The target is a DNA-binding transcriptional regulator of the FrmR family, from Pseudomonadota.

Target sequence: MRKDIKASCQKRLSRIEGQVRGLSKMVDEDRYCIDIVTQISAVRAALRRVEEEVLRDHVSHCVEHAITSGNKTDQREKIAELMAVIGRSDR

Starting minibinder: MSIKDKFRLIMEAHRRNSGSILRALKRESRAEIEGLPESEREAMRRAVARTDNALGMALILIELLVQVHGRRGFREALEEAEAAESQ

A model of the two together, with the target as the first chain:
């Protein structure tokens, strides 16, 4: 993982950690359940953004290395791998 | 060309390597580059220009589709393409 992407992910994850601590406090305070569920949804959305950034970095790295290698067998295998990974459900 | 057609083209490159497939992949990749942040466009244009085979060009188009449309956009388009093929 590139250093600038690592730093961005760590910053986002640090913010998410604070959001989860806030969630724990809301539960402790018996906050209205819809407010808690809404905050859970916000945390999931934030995690999806981190996932997206990590995936973009991985795809870019894999494509660069496959093209630089010049190996057509490796390139063919990488196409199939990327189509399968990116198309896989993440529910 | 629709995103479904772009996926079909990628899978054609996977099955066979031809000059016509390479030219089609380059055309679609150049179109997708305009969806990138401006600071990233020139590097990608150079990568497209120097690529000389359909397999490598298909990889670049995959990267472009992910960078421009994200994983969700890519998956939704792939699912639509697969559904259309099953009809």
């Amino acid at each position: 993982m590139r250093k600038d992407i690592k730093a961005s992910c760590q910053k986002r994850l640090s913010r998410i950690e604070g959001q989860v601590r806030g969630l724990s406090k809301m539960v402790d305070e018996d906050r209205y359940c819809i407010d808690i569920v809404t905050q859970i949804s916000a945390v999931r959305a934030a995690l999806r953004r981190v996932e997206e950034e990590v995936l973009r970095d991985h795809v870019s790295h894999c494509v660069e290395h496959a093209i630089t290698s010049g190996n057509k067998t490796d390139q063919r295998e990488k196409i199939a791998e990327l189509m399968a990974v990116i198309g896989r459900s993440d529910r | 060309m629709s995103i479904k057609d772009k996926f079909r083209l990628i899978m054609e490159a996977h099955r066979r390597n031809s000059g016509s497939i390479l030219r089609a992949l380059k055309r679609e990749s150049r179109a997708e580059i305009e969806g990138l942040p401006e600071s990233e466009r020139e590097a990608m244009r150079r990568a497209v220009a120097r690529t000389d085979n359909a397999l490598g060009m298909a990889l670049i188009l995959i990267e472009l589709l992910v960078q421009v449309h994200g994983r969700r956009g890519f998956r939704e388009a792939l699912e639509e393409a697969e559904a259309a093929e099953s009809q």

All structures and binding changes described here are computational predictions, not experimental observations.

## Variant 1: Arg15Val and Gly56Asp

The binder's Arg15, in helix 1, has no steady partner, while Gly56 in helix 4 grazes the target's Ile67 and Gln75. Against the starting sequence, our first working design, Arg15Val with Gly56Asp likely loses on binding. No reliable pose emerges. Aspartate may crowd a spot that suits glycine, but neither mutation is tested alone.

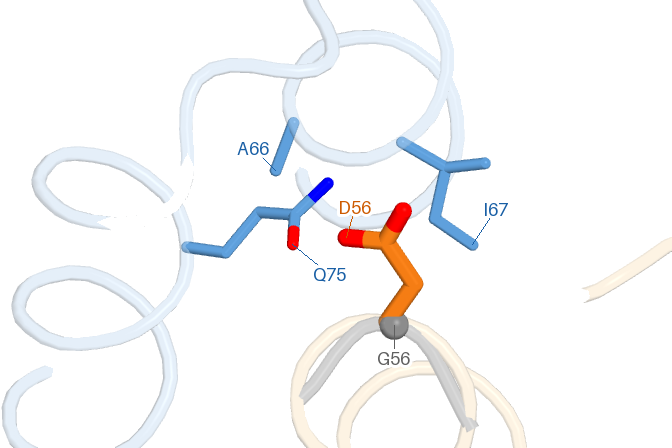
Gly56Asp laid onto the earlier pose near target Ala66, Ile67 and Gln75, with the old side chain gray, the new one orange and target residues blue. Each close-up shows one of several predicted models, with close polar atoms joined by dashes; the description keeps to bonds found in a majority of the models.

## Variant 2: Ile62Gly

Ile62, in binder helix 4, rests against the target's Ile79, Leu82 and Met83. Relative to the working design, Ile62Gly is likely detrimental to binding. The new contacts are uncertain, but glycine probably leaves this hydrophobic patch uncovered and may weaken the helix.

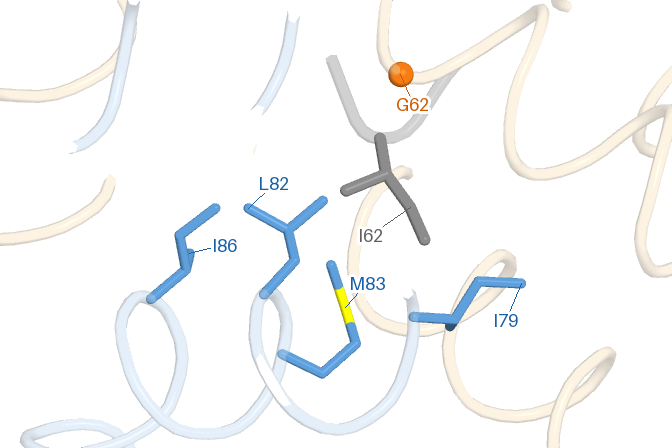
Ile62Gly beside target Ile79, Leu82, Met83 and Ile86.

## Variant 3: Asn17His

Asn17His alters a binder loop residue that only brushes the target's Lys72. The predicted grip stays about as it was. Histidine hydrogen-bonds to target Arg76, and binder Val66 picks up target Val59, yet these additions bring no clear benefit and the mutation is set aside.

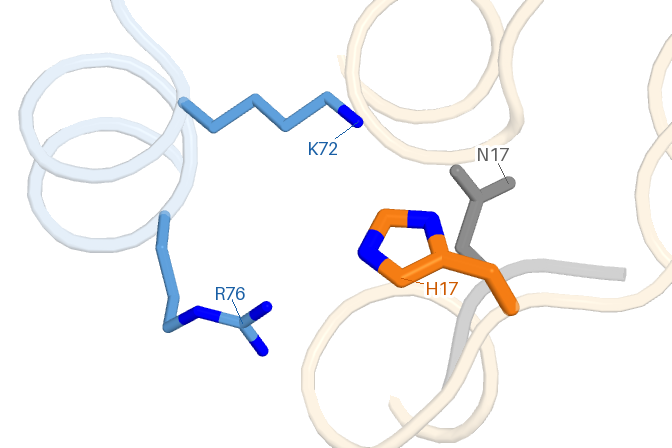
Asn17His near target Lys72 and Arg76.

## Variant 4: Glu63Tyr

Glu63, in binder helix 4, lies against the target's Val59, Ser60 and Val63, hydrogen-bonding to the serine. The binder bearing Glu63Tyr is predicted to underperform the working design. It cannot be placed with confidence; the rigid ring may be too bulky here.

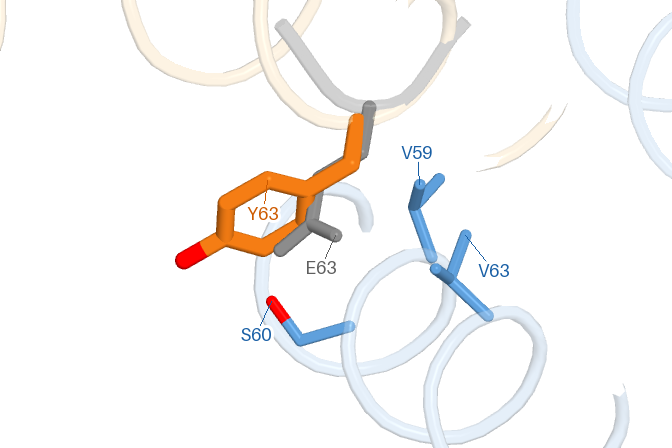
Glu63Tyr with target Val59, Ser60 and Val63.

## Variant 5: Gln67Leu

Further along helix 4, Gln67 leans on the target's Arg56 and shares a backbone hydrogen bond with it. When Gln67Leu is modeled, the stability of the complex is essentially unaffected. Leucine still meets Arg56 without that bond, and binder Met11 loses touch with target Met83. Packing may be enough at this position, but Gln67 stays.

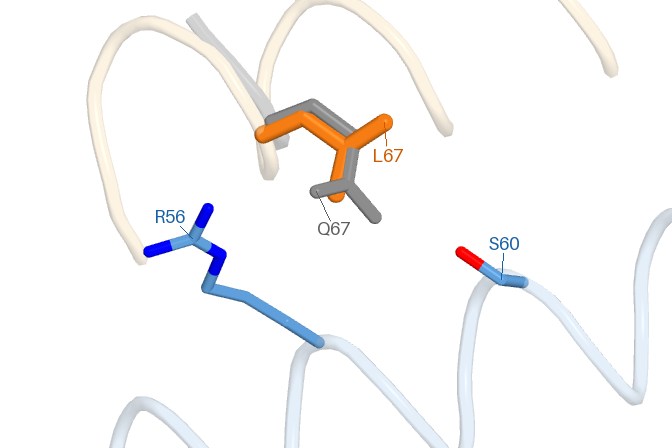
Gln67Leu alongside target Arg56 and Ser60.

## Variant 6: Ile62Tyr

Consider Ile62Tyr, which enlarges the binder residue facing the target's Ile79, Leu82 and Met83. It is expected to worsen binding, and yields no dependable pose. Since glycine also loses here, the patch seems to need a close fit, with neither a gap nor a large polar-tipped ring.

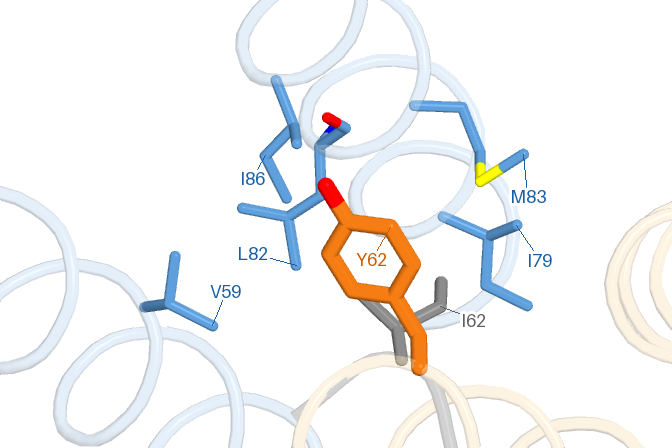
Ile62Tyr laid onto the earlier pose, among target Val59, Ile79, Leu82, Met83 and Ile86.

## Variant 7: Arg72His

Arg72, in binder helix 5, makes no lasting contact with the target. Against the working design, Arg72His likely ties on binding and is not kept. That fits a position outside the interface, although the variant's pose is too uncertain to confirm it.

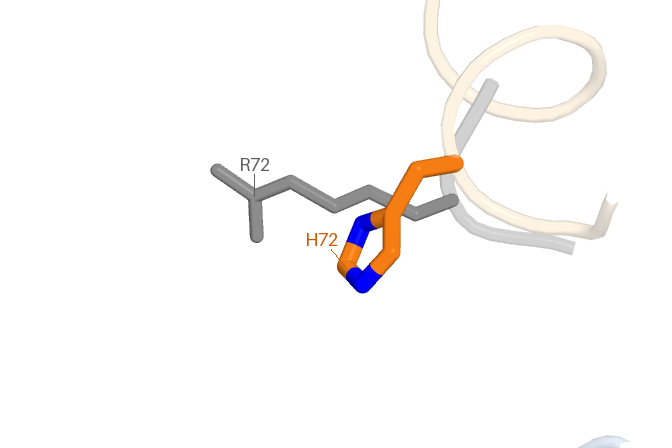
Arg72His, with no target residue close enough to draw.

## Variant 8: Arg71Ile

Neighboring Arg71 forms salt bridges with the target's Glu51 and Asp90, makes backbone-mediated hydrogen bonds with its Glu52 and Arg88, and touches its Leu55. Arg71Ile is likely highly beneficial for binding, and it enters the working design.

Isoleucine nestles among target Glu52, Leu55, Arg56 and Ile86. Elsewhere, binder Asn53, Ala58 and Arg75 gain contacts with target Lys72, Ile79 and Ile86, respectively. Binder His14 loses a hydrogen bond to the backbone of target Arg76, and binder Val66 leaves target Ile86.

Salt bridges must repay the cost of stripping water from charges and immobilizing long side chains. A compact hydrophobic residue plausibly covers Leu55 and Ile86 more cheaply.

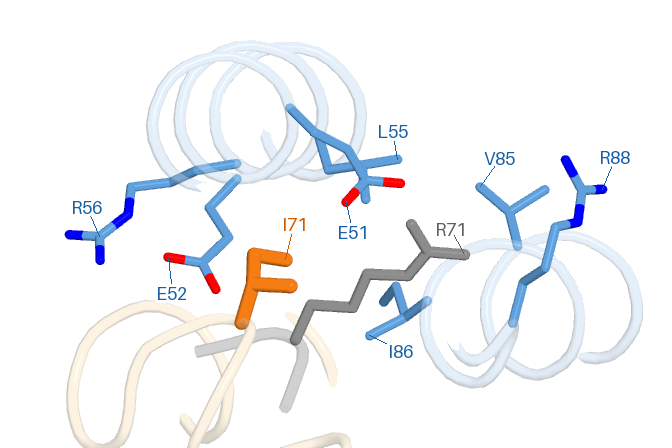
Arg71Ile amid target Glu51, Glu52, Leu55, Arg56, Ile86 and Arg88.

## Variant 9: Glu63Leu

Glu63Leu replaces the binder glutamate that now hydrogen-bonds to the target's Ser60 and touches its Val63. The computed hold is much the same, so Glu63 remains. Leucine contacts both residues, binder Gln67 gains a hydrogen bond to target Arg56, and binder Arg75 trades packing against target Ile86 for Ser89. The bond to Ser60 looks replaceable, suggesting that tyrosine's earlier problem is shape.

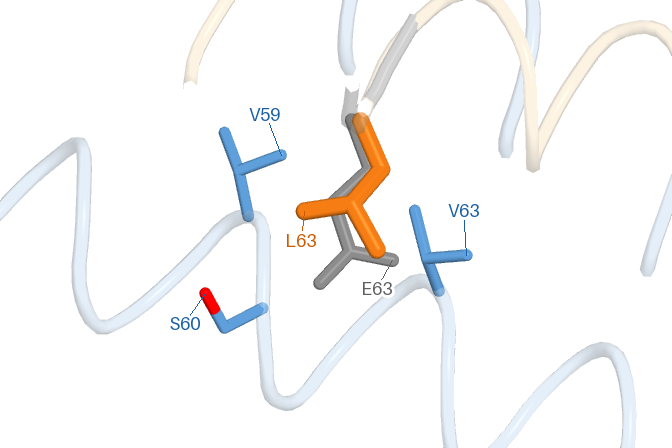
Glu63Leu facing target Val59, Ser60 and Val63.

## Variant 10: Leu55Tyr

The binder's own Leu55, in helix 4, sits against the target's Lys72, Arg76 and Ile79. With Leu55Tyr, the binder is predicted to outperform the working design, and the mutation is carried forward.

Tyrosine keeps those partners and adds target Gln75, while binder Leu59 loses contact with target Ile67. The broad ring probably suits the long carbon stems of lysine and arginine, and its hydroxyl tolerates their polar surroundings.

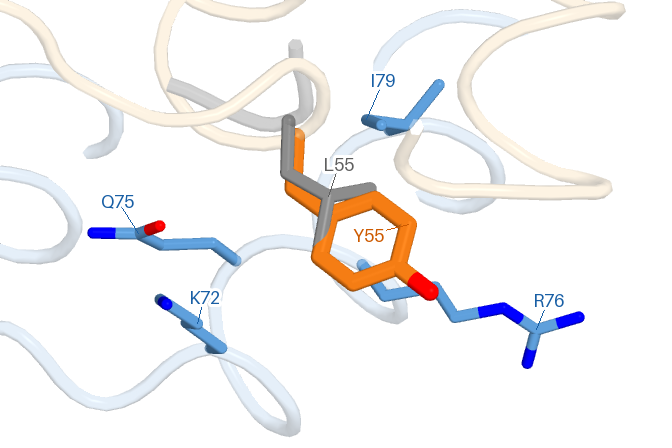
Leu55Tyr against target Lys72, Gln75, Arg76 and Ile79.

## Variant 11: Arg15Trp and Arg75Ser

Binder Arg15 now skims the target's Arg76. Arg75, in helix 5, forms a salt bridge with target Glu51, hydrogen-bonds to the target backbone at Ile86 and Arg88, and rests on Ile86. When Arg15Trp and Arg75Ser are modeled together, the complex is destabilized.

Tryptophan hardly reaches Arg76, serine retains only the Ile86 interactions, and binder Arg72 ends up near the like-charged target Arg48. Poorer electrostatics could contribute, but so could the tryptophan.

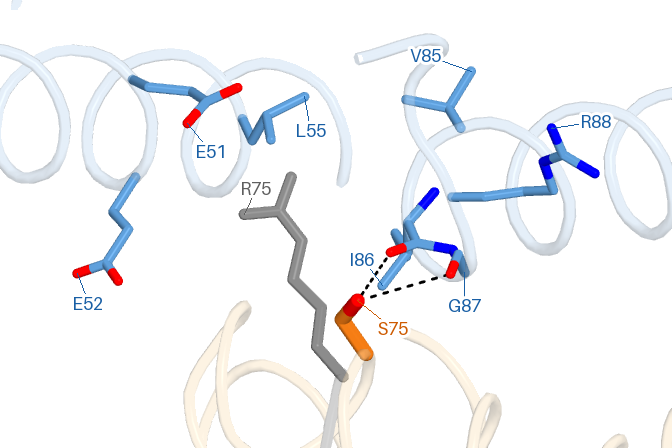
Arg75Ser near target Glu51, Ile86, Gly87 and Arg88.

## Variant 12: Tyr55Gln and Ile60Leu

In helix 4, Tyr55 covers the target's Lys72, Gln75, Arg76 and Ile79, and Ile60 meets its Ile67. Take Tyr55Gln with Ile60Leu, a pairing expected to weaken binding. Leucine preserves the Ile67 contact, whereas glutamine gives up Lys72 and Gln75. That hints at the missing ring, though the two effects cannot be separated.

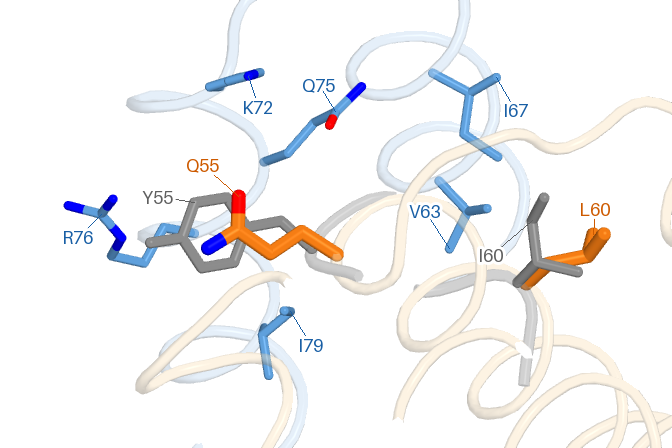
Tyr55Gln and Ile60Leu with target Ile67, Lys72, Gln75, Arg76 and Ile79.

## Variant 13: Tyr55Thr and Leu59Trp

Tyr55Thr removes the same ring, while Leu59Trp enlarges a helix 4 residue lodged among the target's Val63, Gln75, Lys78 and Ile79. Against the working design, the pair likely loses heavily on binding. No trustworthy pose results. Threonine may cover too little surface, tryptophan may overfill its space, or both.

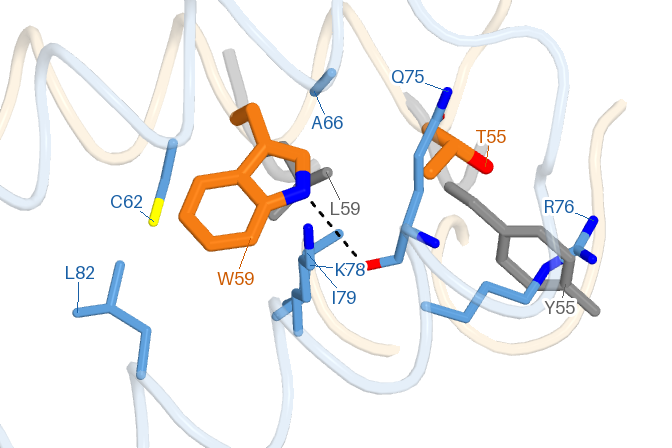
Leu59Trp and Tyr55Thr around target Gln75, Arg76, Lys78, Ile79 and Leu82.

## Variant 14: Arg75Asn

Arg75Asn shortens the binder side chain that reaches the target's Glu51, Ile86 and Arg88. It is likely neutral for binding and is not adopted. Like serine, asparagine keeps only the packing and backbone hydrogen bond at Ile86, and binder Arg72 again approaches target Arg48. The salt bridge therefore seems dispensable, and these shared changes do not explain the loss in variant 11.

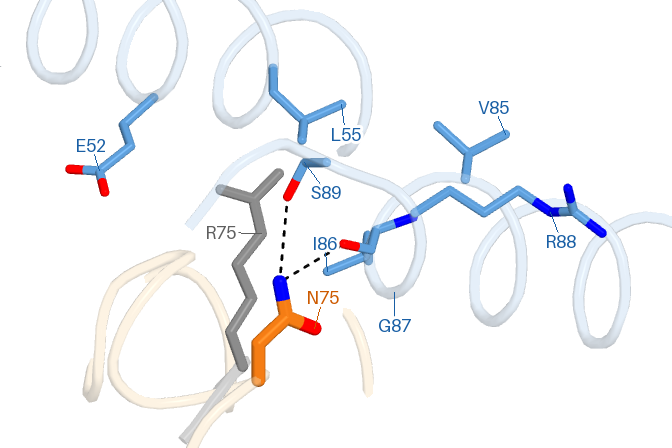
Arg75Asn beside target Ile86, Gly87, Arg88 and Ser89.

## Variant 15: Phe7His

Phe7His changes a helix 1 residue that presses on the target's Met83. The predicted grip loosens. Histidine still touches Met83, and binder Ile71 gains a backbone hydrogen bond with target Glu52, but binder Arg75 loses its salt bridge to target Glu51 and its packing against Ile86. A polar ring may be a poor companion for methionine.

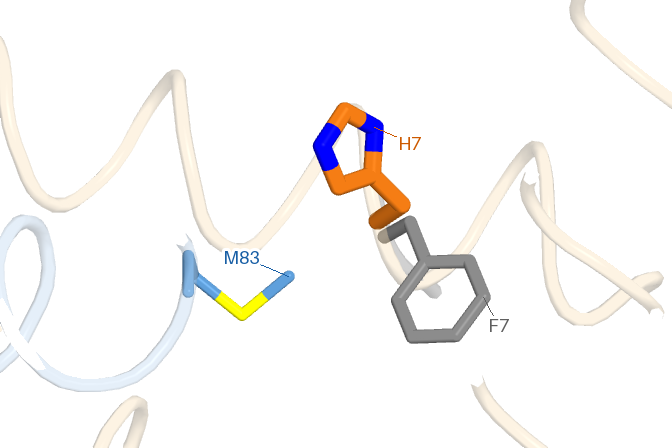
Phe7His next to target Met83.

## Variant 16: His14Tyr

Also in helix 1, His14 contacts the target's Arg76, Ile79 and Ala80, with a backbone hydrogen bond involving Arg76. The binder bearing His14Tyr is predicted to perform like the working design, which keeps histidine. Tyrosine reproduces these contacts, so either ring appears to serve.

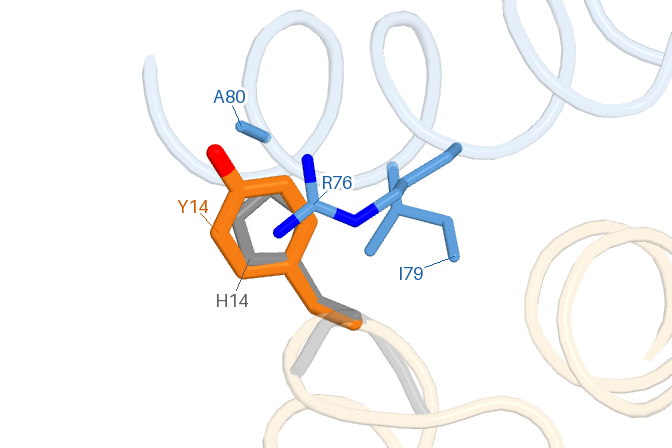
His14Tyr with target Arg76, Ile79 and Ala80.

## Variant 17: Phe7Ile and Glu79Arg

Binder Phe7 rests on the target's Met83, while Glu79 in helix 5 has no regular partner. Modeling Phe7Ile with Glu79Arg gives a more stable complex, and both are kept.

Isoleucine only grazes Met83, arginine just brushes target Ser89, and binder Gln67 gains a hydrogen bond to target Ser60. These modest contacts do not clearly explain the gain, and neither mutation can take sole credit.

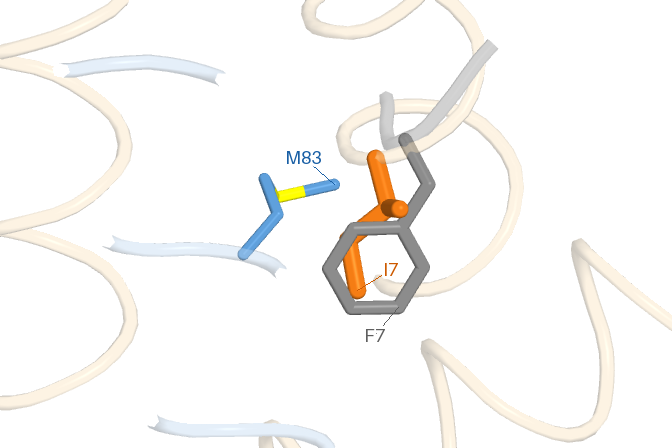
Phe7Ile near target Met83.

## What the predictions favor

The best design combines Phe7Ile, Leu55Tyr, Arg71Ile and Glu79Arg. It has a confidently modeled interface and is predicted to bind far better than the start.

Final sequence: MSIKDKIRLIMEAHRRNSGSILRALKRESRAEIEGLPESEREAMRRAVARTDNAYGMALILIELLVQVHGIRGFREALREAEAAESQ

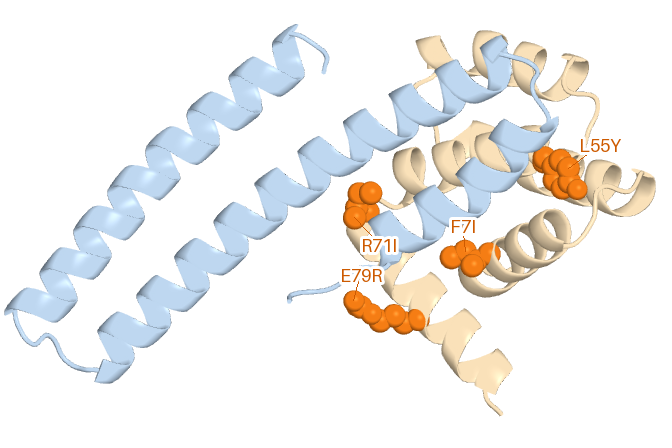
The final complex, with the target pale blue, the binder pale orange and side chains that differ from the start as orange spheres.

The predictions favor closely fitted packing along binder helices 4 and 5. The strongest preference is for compact, hydrophobic isoleucine over arginine at position 71, facing target Leu55 and Ile86. Position 55 does best with tyrosine spread across target Lys72, Gln75, Arg76 and Ile79. Between them, medium-sized aliphatic residues at 59 and 62 cover target Ile79, while binder Ile10, Met11, Phe74 and Leu78 gather around target Met83.

There is more freedom at binder positions 14 (histidine or tyrosine), 63 (glutamate or leucine), 67 (glutamine or leucine) and 75 (arginine or asparagine). The predictions disfavor glycine or tyrosine at 62, tyrosine at 63 and histidine at 7. Paired mutations also caution against small polar residues at 55, aspartate at 56 and tryptophan at 59. On this target, side-chain fit appears to matter more than preserving salt bridges.